Mutating a minibinder against a Streptomyces 2TM effector domain protein

A lone phenylalanine was the only aromatic residue at this site on the target, the SMODS and SLOG-associating 2TM effector domain-containing protein from Streptomyces. The rest of the site consisted of helices rich in arginine and aspartate, and a short strand flanked by loops.

Target sequence: MGSILDVSGELATVGATAASALVVAMAGDGWRGFRGWLGSWFGRGGESAAARQLDRLDRDRAALVAVPEDERADRAGDLSAAWAVRLQDAADEDHEAAQELLDYVKQWRSDHPEAAPQVTVVRQRAEAKGKSHVTQVGRDQTVINPGRS

Starting minibinder, 81 residues: SEYMIQEFLKMAREALRNKGFSEETIKEILDRLYEILKGFDPDADEIKKFKKKDKETGNTVLVKVFSNYDDKPVVRLNRLN

The predicted pose of the binder on its target:
């Protein structure tokens, strides 16, 4: 009863959940494992899609680690907000893939308990960067994505 | 692709009206958004973004454009006040 509703709610936000962890992983140990897993995950949509997303991941990581440390949290928030959309878009196209992403991120977070404070901060910054006052849908933040209308 | 840009502008116009922006400011935002969308590059290293303050209402919006999973543009509009 509660597990079905919990899974549906978690899948509706899996992109944001995964993006926070991803951006923290970009600057930490274990990045190559997360990157490799995502490469396989994106590969469900074809080798071209996987190559595109891996190239984007690598450029985003390089950009993140290149900024001064006092600017890194701001850049991480921007990257997390953008990757949340990309991951959610892909997850929305394939329910099984969405579940796999959620399971992987839960396992990753379980394996990296020391990362929890940074994941929380990145998630909060990504949400704040989308607004100055309110986080709820529609009023202060609008996302226009023709494939999602 | 020009059709898709006009669909983005239509949706952005309605969203900006709902956020309380004047028609003059909306036009300025849409003109700049049009140029960003026309030159859209899914491989760009940076999220394209700009702010615009509406002098009539005092409202400010942050506009961001980036690539989604399928290399199509996504537009995010955030009212900052």
């Amino acid at each position: 009863m509660g597990s079905i509703l919990d899974v549906s709610g978690e899948l509706a936000t899996v992109g944001a959940t995964a993006a926070s962890a991803l951006v923290v992983a970009m600057a930490g140990d274990g990045w190559r494992g997360f990157r490799g897993w995502l490469g396989s995950w994106f590969g469900r949509g074809g080798e071209s899609a996987a190559a595109r997303q891996l190239d984007r991941l690598d450029r985003d990581r390089a950009a993140l680690v290149a900024v001064p440390e006092d600017e890194r949290a701001d850049r991480a928030g921007d990257l997390s907000a953008a990757w949340a959309v990309r991951l959610q878009d892909a997850a929305d196209e394939d329910h099984e893939a969405a579940q796999e992403l959620l399971d992987y991120v839960k396992q990753w977070r379980s394996d990296h308990p020391e990362a929890a404070p940074q994941v929380t901060v990145v998630r909060q910054r990504a949400e704040a960067k989308g607004k100055s006052h309110v986080t709820q849908v529609g009023r202060d933040q609008t996302v226009i994505n023709p494939g999602r209308s | 692709s020009e059709y898709m840009i006009q669909e983005f502008l239509k949706m952005a116009r309605e969203a900006l009206r709902n956020k309380g922006f004047s028609e003059e400011t909306i036009k300025e935002i849409l003109d700049r958004l049009y140029e960003i969308l026309k030159g859209f590059d899914p491989d760009a290293d940076e999220i394209k973004k700009f702010k615009k303050k509406d002098k009539e209402t005092g409202n400010t919006v942050l506009v961001k454009v980036f690539s989604n999973y399928d290399d199509k543009p996504v537009v995010r509009l955030n009212r900052l006040n």

All structures and binding effects here were model predictions, and experiments might show otherwise.

At the start, the binder's third strand paired with the target's backbone from Asp140 to Ile144, and its first helix lay over that pairing. Its other strands and loops faced the target's helices, including that phenylalanine, Phe42.

Round 1 mutated the binder's phenylalanine 8 to glutamine, and predicted affinity fell sharply. The ring, on the first helix, had rested against the target's Ile144 and Pro146, and without it no reliable complex emerged. A polar amide was probably a poor cover for that hydrophobic patch. The mutation was dropped.

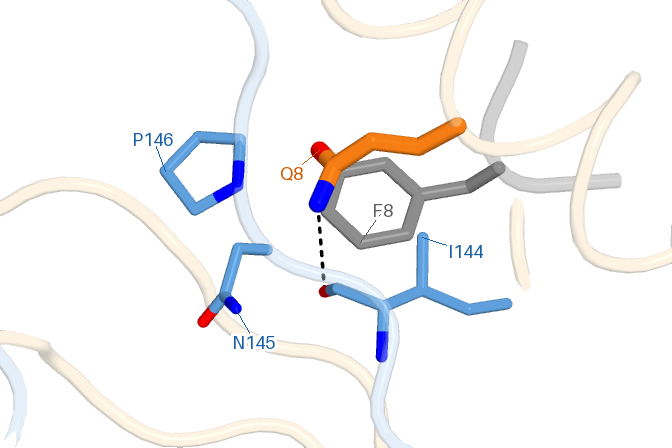
Phenylalanine 8 to glutamine near the target's Ile144 and Pro146, with the old side chain gray, the new one orange and target residues blue. Throughout, dashed lines are the polar contacts of just the one model drawn; the text follows the consensus of the predictions, so the two can differ.

Round 2 changed aspartate 45 to histidine, which greatly strengthened the modelled interaction. This loop residue traded a salt bridge with the target's Arg59 for packing against the same arginine. A flat imidazole can lie along an arginine, which may have been worth more than an exposed ion pair. The binder's Ser67 also gained a side-chain hydrogen bond to the target's Arg86, so some benefit may have been indirect. This became the best design so far.

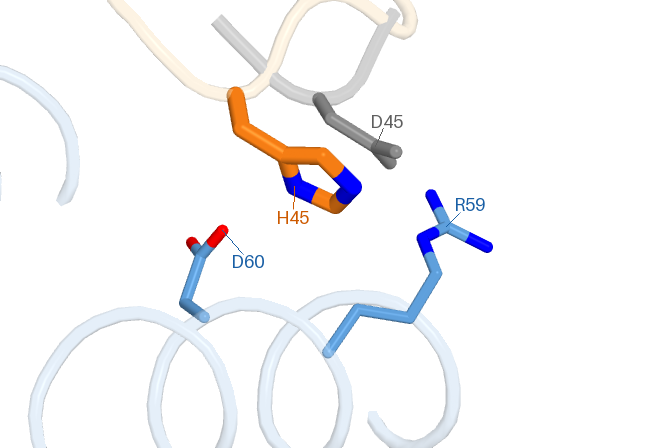
Aspartate 45 to histidine beside the target's Arg59 and Asp60.

In round 3, with asparagine 78 to glutamine, the complex was predicted to form far less readily. Asn78, on the binder's third strand, had packed and hydrogen bonded with the target's Gln141. The variant could not be placed with confidence, and the contacts did not explain why one extra methylene cost so much. Asparagine stayed.

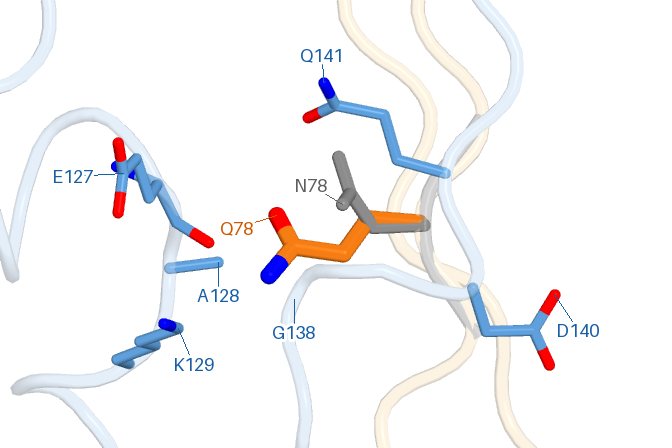
Asparagine 78 to glutamine, overlaid on the earlier design's pose, near the target's Asp140 and Gln141.

Round 4 combined tyrosine 69 to glutamate with valine 74 to phenylalanine, and the computed effect on binding was strongly unfavorable. The binder's Tyr69 had reached from a loop to the target's Phe42, Gln53, Arg86, Asp89, Ala90 and Arg148, while Val74 on the third strand touched the target's Asn145. No dependable pose remained. Glutamate could have cost ring packing and repelled Asp89, or phenylalanine could have been too bulky. The two were not separable, and both were discarded.

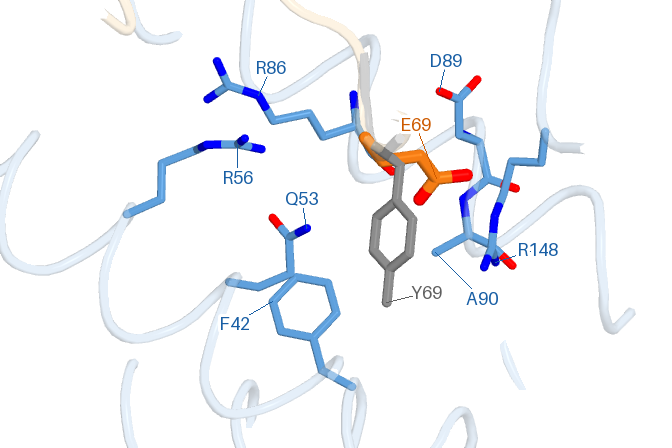
Tyrosine 69 to glutamate, overlaid on the earlier design's pose, among the target's Phe42, Gln53, Arg86 and Asp89.

Given serine 67 to tyrosine in round 5, the model expected much diminished binding. Ser67, on the binder's second strand, had hydrogen bonded to the target's Arg86 through both backbone and side chain. The variant had no convincing bound arrangement, perhaps because a large ring could not fit where a small hydroxyl had. Serine was retained.

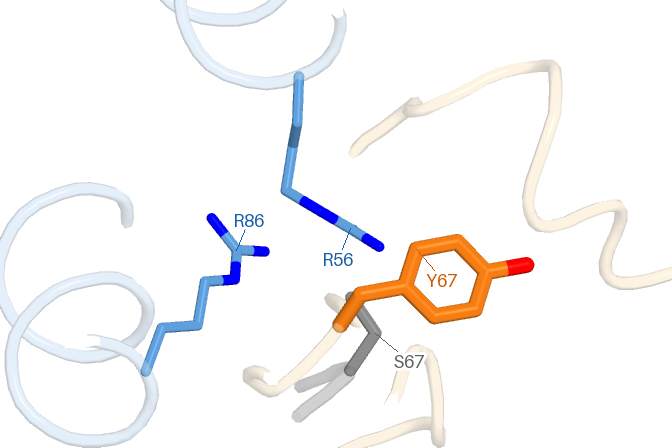
Serine 67 to tyrosine near the target's Arg56 and Arg86.

The round 6 variant, arginine 76 to leucine, was predicted to bind far better than the best design so far. On the binder's third strand, Arg76 had hydrogen bonded to the target's Gln141 and the backbone of Ala126, and packed against Gln141 and Val143. Leucine kept only the packing, and the binder's Asn78 also lost its hydrogen bond to Gln141. Plausibly, the arginine's bonds had not repaid the cost of confining a long, charged side chain there. Leu76 was carried forward with His45.

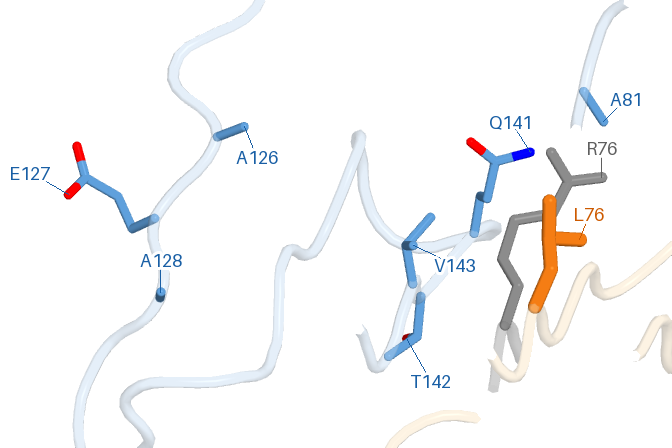
Arginine 76 to leucine beside the target's Ala126, Gln141 and Val143.

When tyrosine 69 to histidine and arginine 79 to lysine were made in round 7, predicted affinity dropped steeply. The binder's His69 still touched the target's Phe42, Gln53 and Asp89 and picked up Arg86, but no longer reached Ala90 or Arg148. Lys79, on the third strand, kept its backbone pairing with the target's Asp140 but lost the salt bridge. Either loss might have been responsible, and neither mutation was kept.

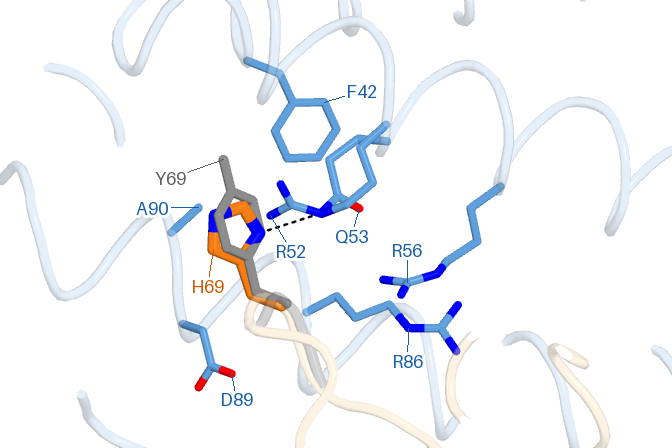
Tyrosine 69 to histidine among the target's Phe42, Gln53, Arg86, Asp89 and Ala90.

Round 8 retried asparagine 78 to glutamine, now alongside Leu76, and it left the modelled interaction about the same. Asn78 had only grazed the target's Asp140 and Gln141, whereas glutamine packed and hydrogen bonded with Gln141. Meanwhile the binder's Lys19 lost its bonds to the target's backbone at Arg139 and Asp140. The mutation was not adopted, but the contrast with round 3 suggested that its effect depended on the surrounding sequence.

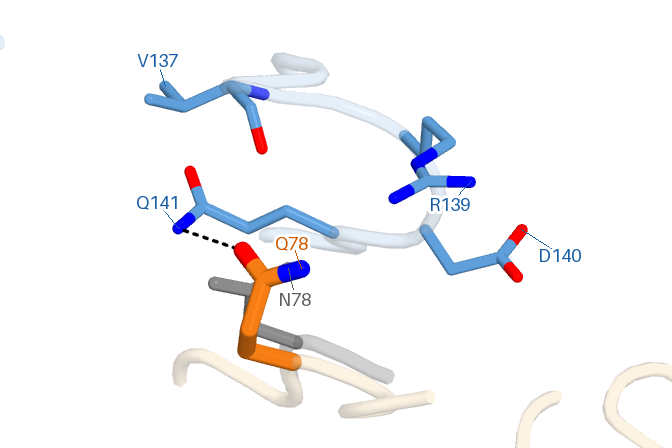
Asparagine 78 to glutamine near the target's Arg139, Asp140 and Gln141.

Upon leucine 76 to glutamine in round 9, the complex was predicted to form about as readily. Glutamine held on to the target's Gln141 but not Val143, and the binder's Asn78 regained its bond to Gln141. Since a polar residue served about equally, the gain in round 6 probably owed more to removing arginine than to adding a hydrophobic group. Leucine remained.

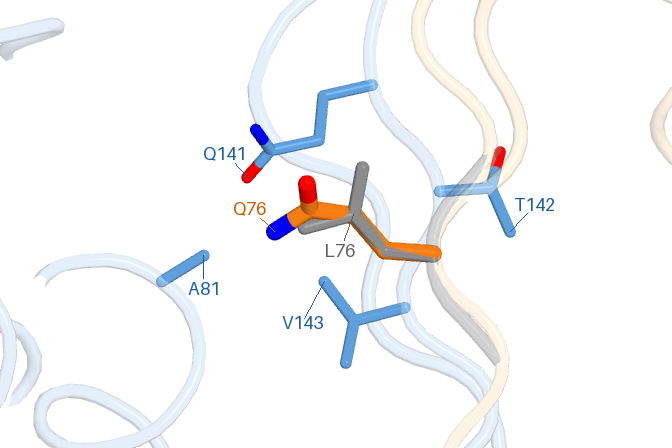
Leucine 76 to glutamine next to the target's Gln141 and Val143.

Round 10 changed glycine 39 to serine, with essentially no computed effect on binding. This position on the binder's second helix made no lasting contact with the target as either residue, which fitted the result. The mutation was left out.

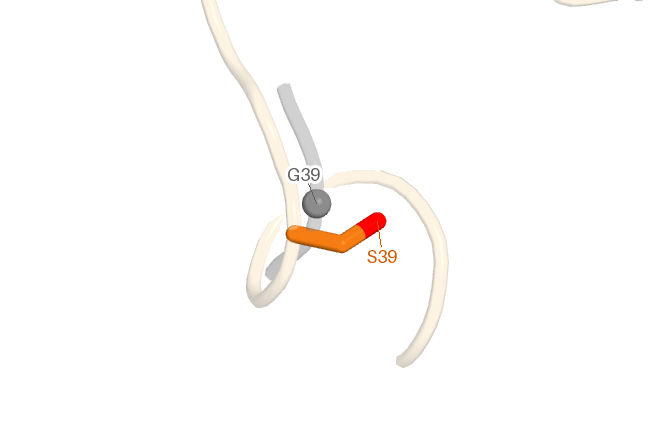
Glycine 39 to serine, with no target residue close enough to be drawn.

Given glutamate 14 to tyrosine and arginine 79 to lysine in round 11, the model expected roughly unaltered binding. Position 14, on the binder's first helix, had no persistent target contact before or after. Lys79 again lost the salt bridge to the target's Asp140, while also relieving a close approach to the positive Arg139. Unless Tyr14 masked a loss, lysine was tolerated, which pointed to His69 as the trouble in round 7. The best design so far was unchanged.

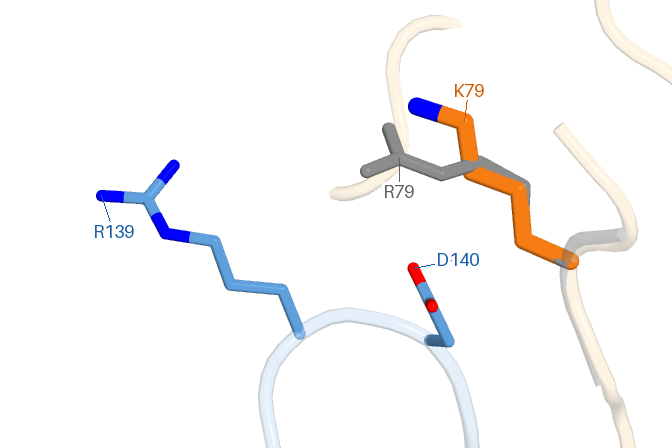
Arginine 79 to lysine beside the target's Arg139 and Asp140.

The round 12 variant, lysine 64 to glutamate, was judged far worse in predicted binding. Lys64, on the binder's second strand, had formed a salt bridge with the target's Asp78. Glutamate put a negative charge beside that aspartate, and the binder's Lys49 stopped packing against it too. Turning attraction into repulsion was the likely cause, and lysine stayed.

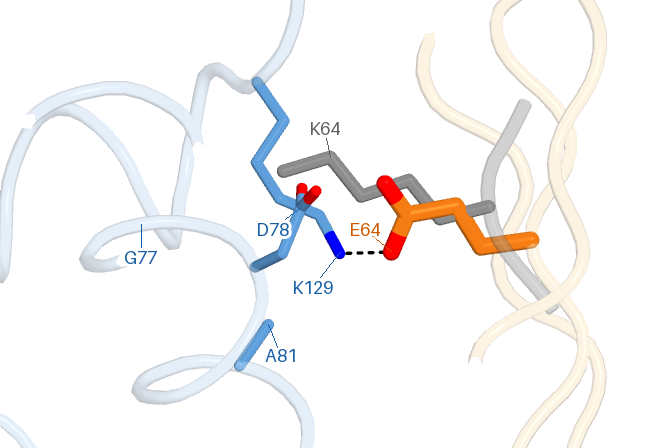
Lysine 64 to glutamate near the target's Asp78, Ala81 and Lys129.

When aspartate 71 to glycine joined asparagine 78 to glutamine in round 13, predicted affinity climbed. Gly71, at the start of the binder's third strand, gave up a salt bridge to the target's Arg56, and that arginine instead hydrogen bonded to the binder's Ser67 and the backbone of Tyr69. Gln78 packed against the target's Gln141. Glutamine alone had been neutral on the same design in round 8, so the gain seemed to need the glycine, which perhaps let the loop settle around Arg56. Both mutations entered the best design so far.

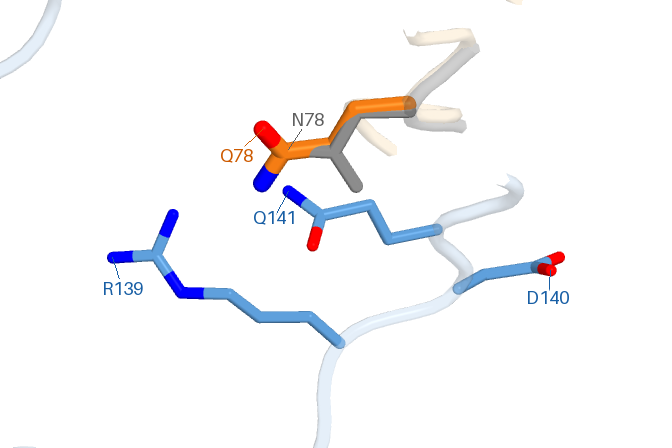
Asparagine 78 to glutamine alongside the target's Asp140 and Gln141.

Round 14 paired alanine 15 to histidine with glutamine 78 to tyrosine, and greatly weakened the modelled interaction. On the binder's first helix, His15 kept alanine's packing against the target's Thr142 and added a hydrogen bond to it, while the binder's Lys19 lost its own bond to that threonine. Tyr78 packed on the target's Gln141, as glutamine had. Either larger side chain may have crowded the strand pairing, and both were dropped.

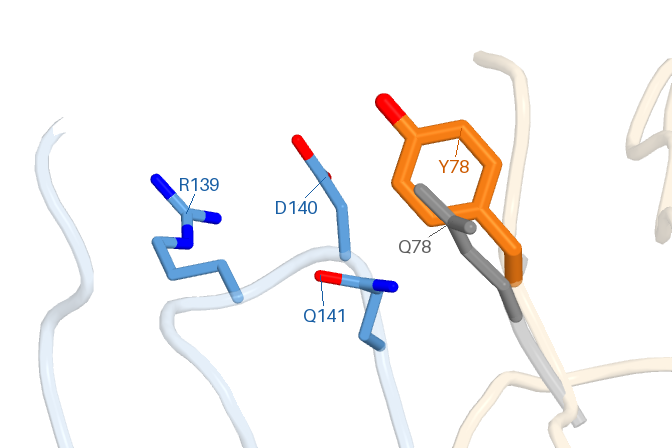
Glutamine 78 to tyrosine near the target's Arg139, Asp140 and Gln141.

Upon valine 74 to isoleucine in round 15, the complex was predicted to form less readily. Both side chains touched the target's Val85 and Asn145. The binder's first helix gained contact with Pro146, but its Phe66, Ser67 and Asn68 lost contacts with the target's Ala81, Arg86 and Asn145, respectively. The added methyl may have nudged that stretch away from the target. Valine was kept.

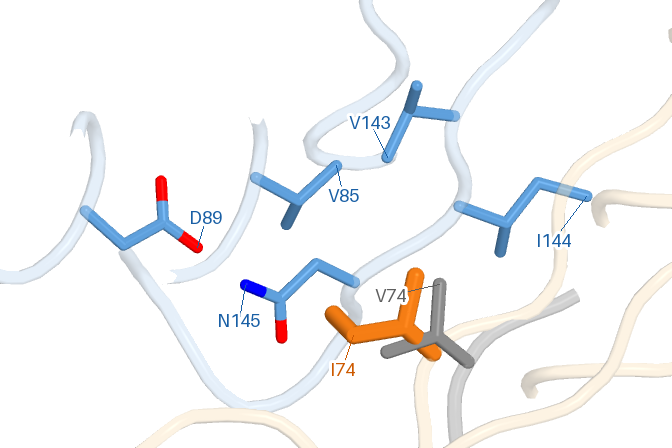
Valine 74 to isoleucine among the target's Val85, Asp89 and Asn145.

Round 16 made aspartate 70 to glutamate and leucine 76 to isoleucine, and the computed effect on binding was unfavorable. In the binder's loop, Glu70 lost aspartate's salt bridge to the target's Arg148 and came close to the like-charged Glu93, while neighboring Tyr69 lost its packing on Arg148. Ile76 touched the target's Gln141 and Val143 just as leucine had. The contacts cast more suspicion on Glu70, though it was never tested alone. Neither was adopted.

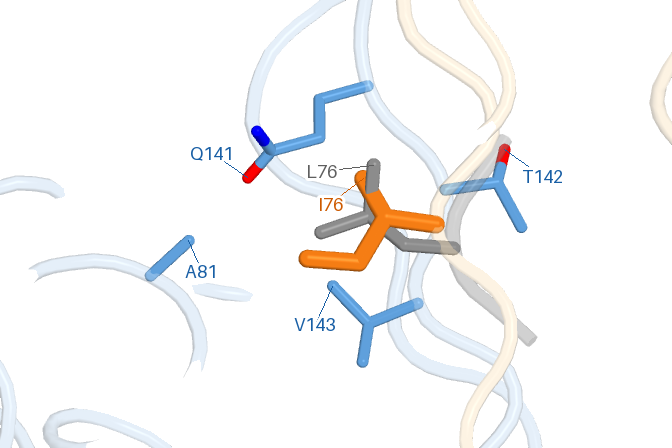
Leucine 76 to isoleucine beside the target's Gln141 and Val143.

The overall best came from round 13, with a confidently modelled interface and far better predicted binding than the start. It carried aspartate 45 to histidine, aspartate 71 to glycine, arginine 76 to leucine and asparagine 78 to glutamine.

Final sequence: SEYMIQEFLKMAREALRNKGFSEETIKEILDRLYEILKGFDPDAHEIKKFKKKDKETGNTVLVKVFSNYDGKPVVLLQRLN

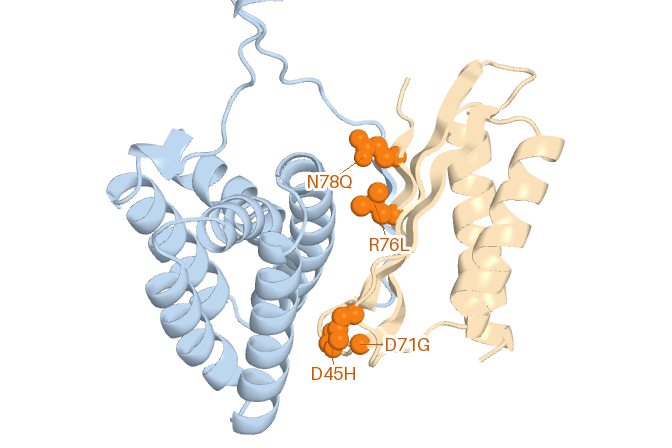
The whole final complex, with the target pale blue, the binder pale orange and side chains that differ from the start as orange spheres.

Along the target's strand, the predictions favored a binder that paired with Asp140, Thr142 and Ile144 through the backbone of its residues 79, 77 and 75, and covered Ile144 and Pro146 with a hydrophobic ring at position 8. They preferred leucine or glutamine to arginine at binder position 76, and valine to anything larger tried at 74.

Against the target's helices, they favored binder Tyr69 by Phe42, a small hydrogen-bonding Ser67 by Arg86, a positive Lys64 by Asp78 and His45 along Arg59. Gly71 seemed to help, at least alongside Gln78, and Asp70 was probably worth keeping for the target's Arg148. The things to avoid were a negative charge facing the target's Asp78, a polar replacement for the binder's Phe8, bulk at 67 or 74, enlarging 15 and 78 together, and probably any shrinking of Tyr69. Salt bridges needed judging one at a time, since the predictions strongly favored the one at binder position 64 but improved when those at 45 and 71 were given up.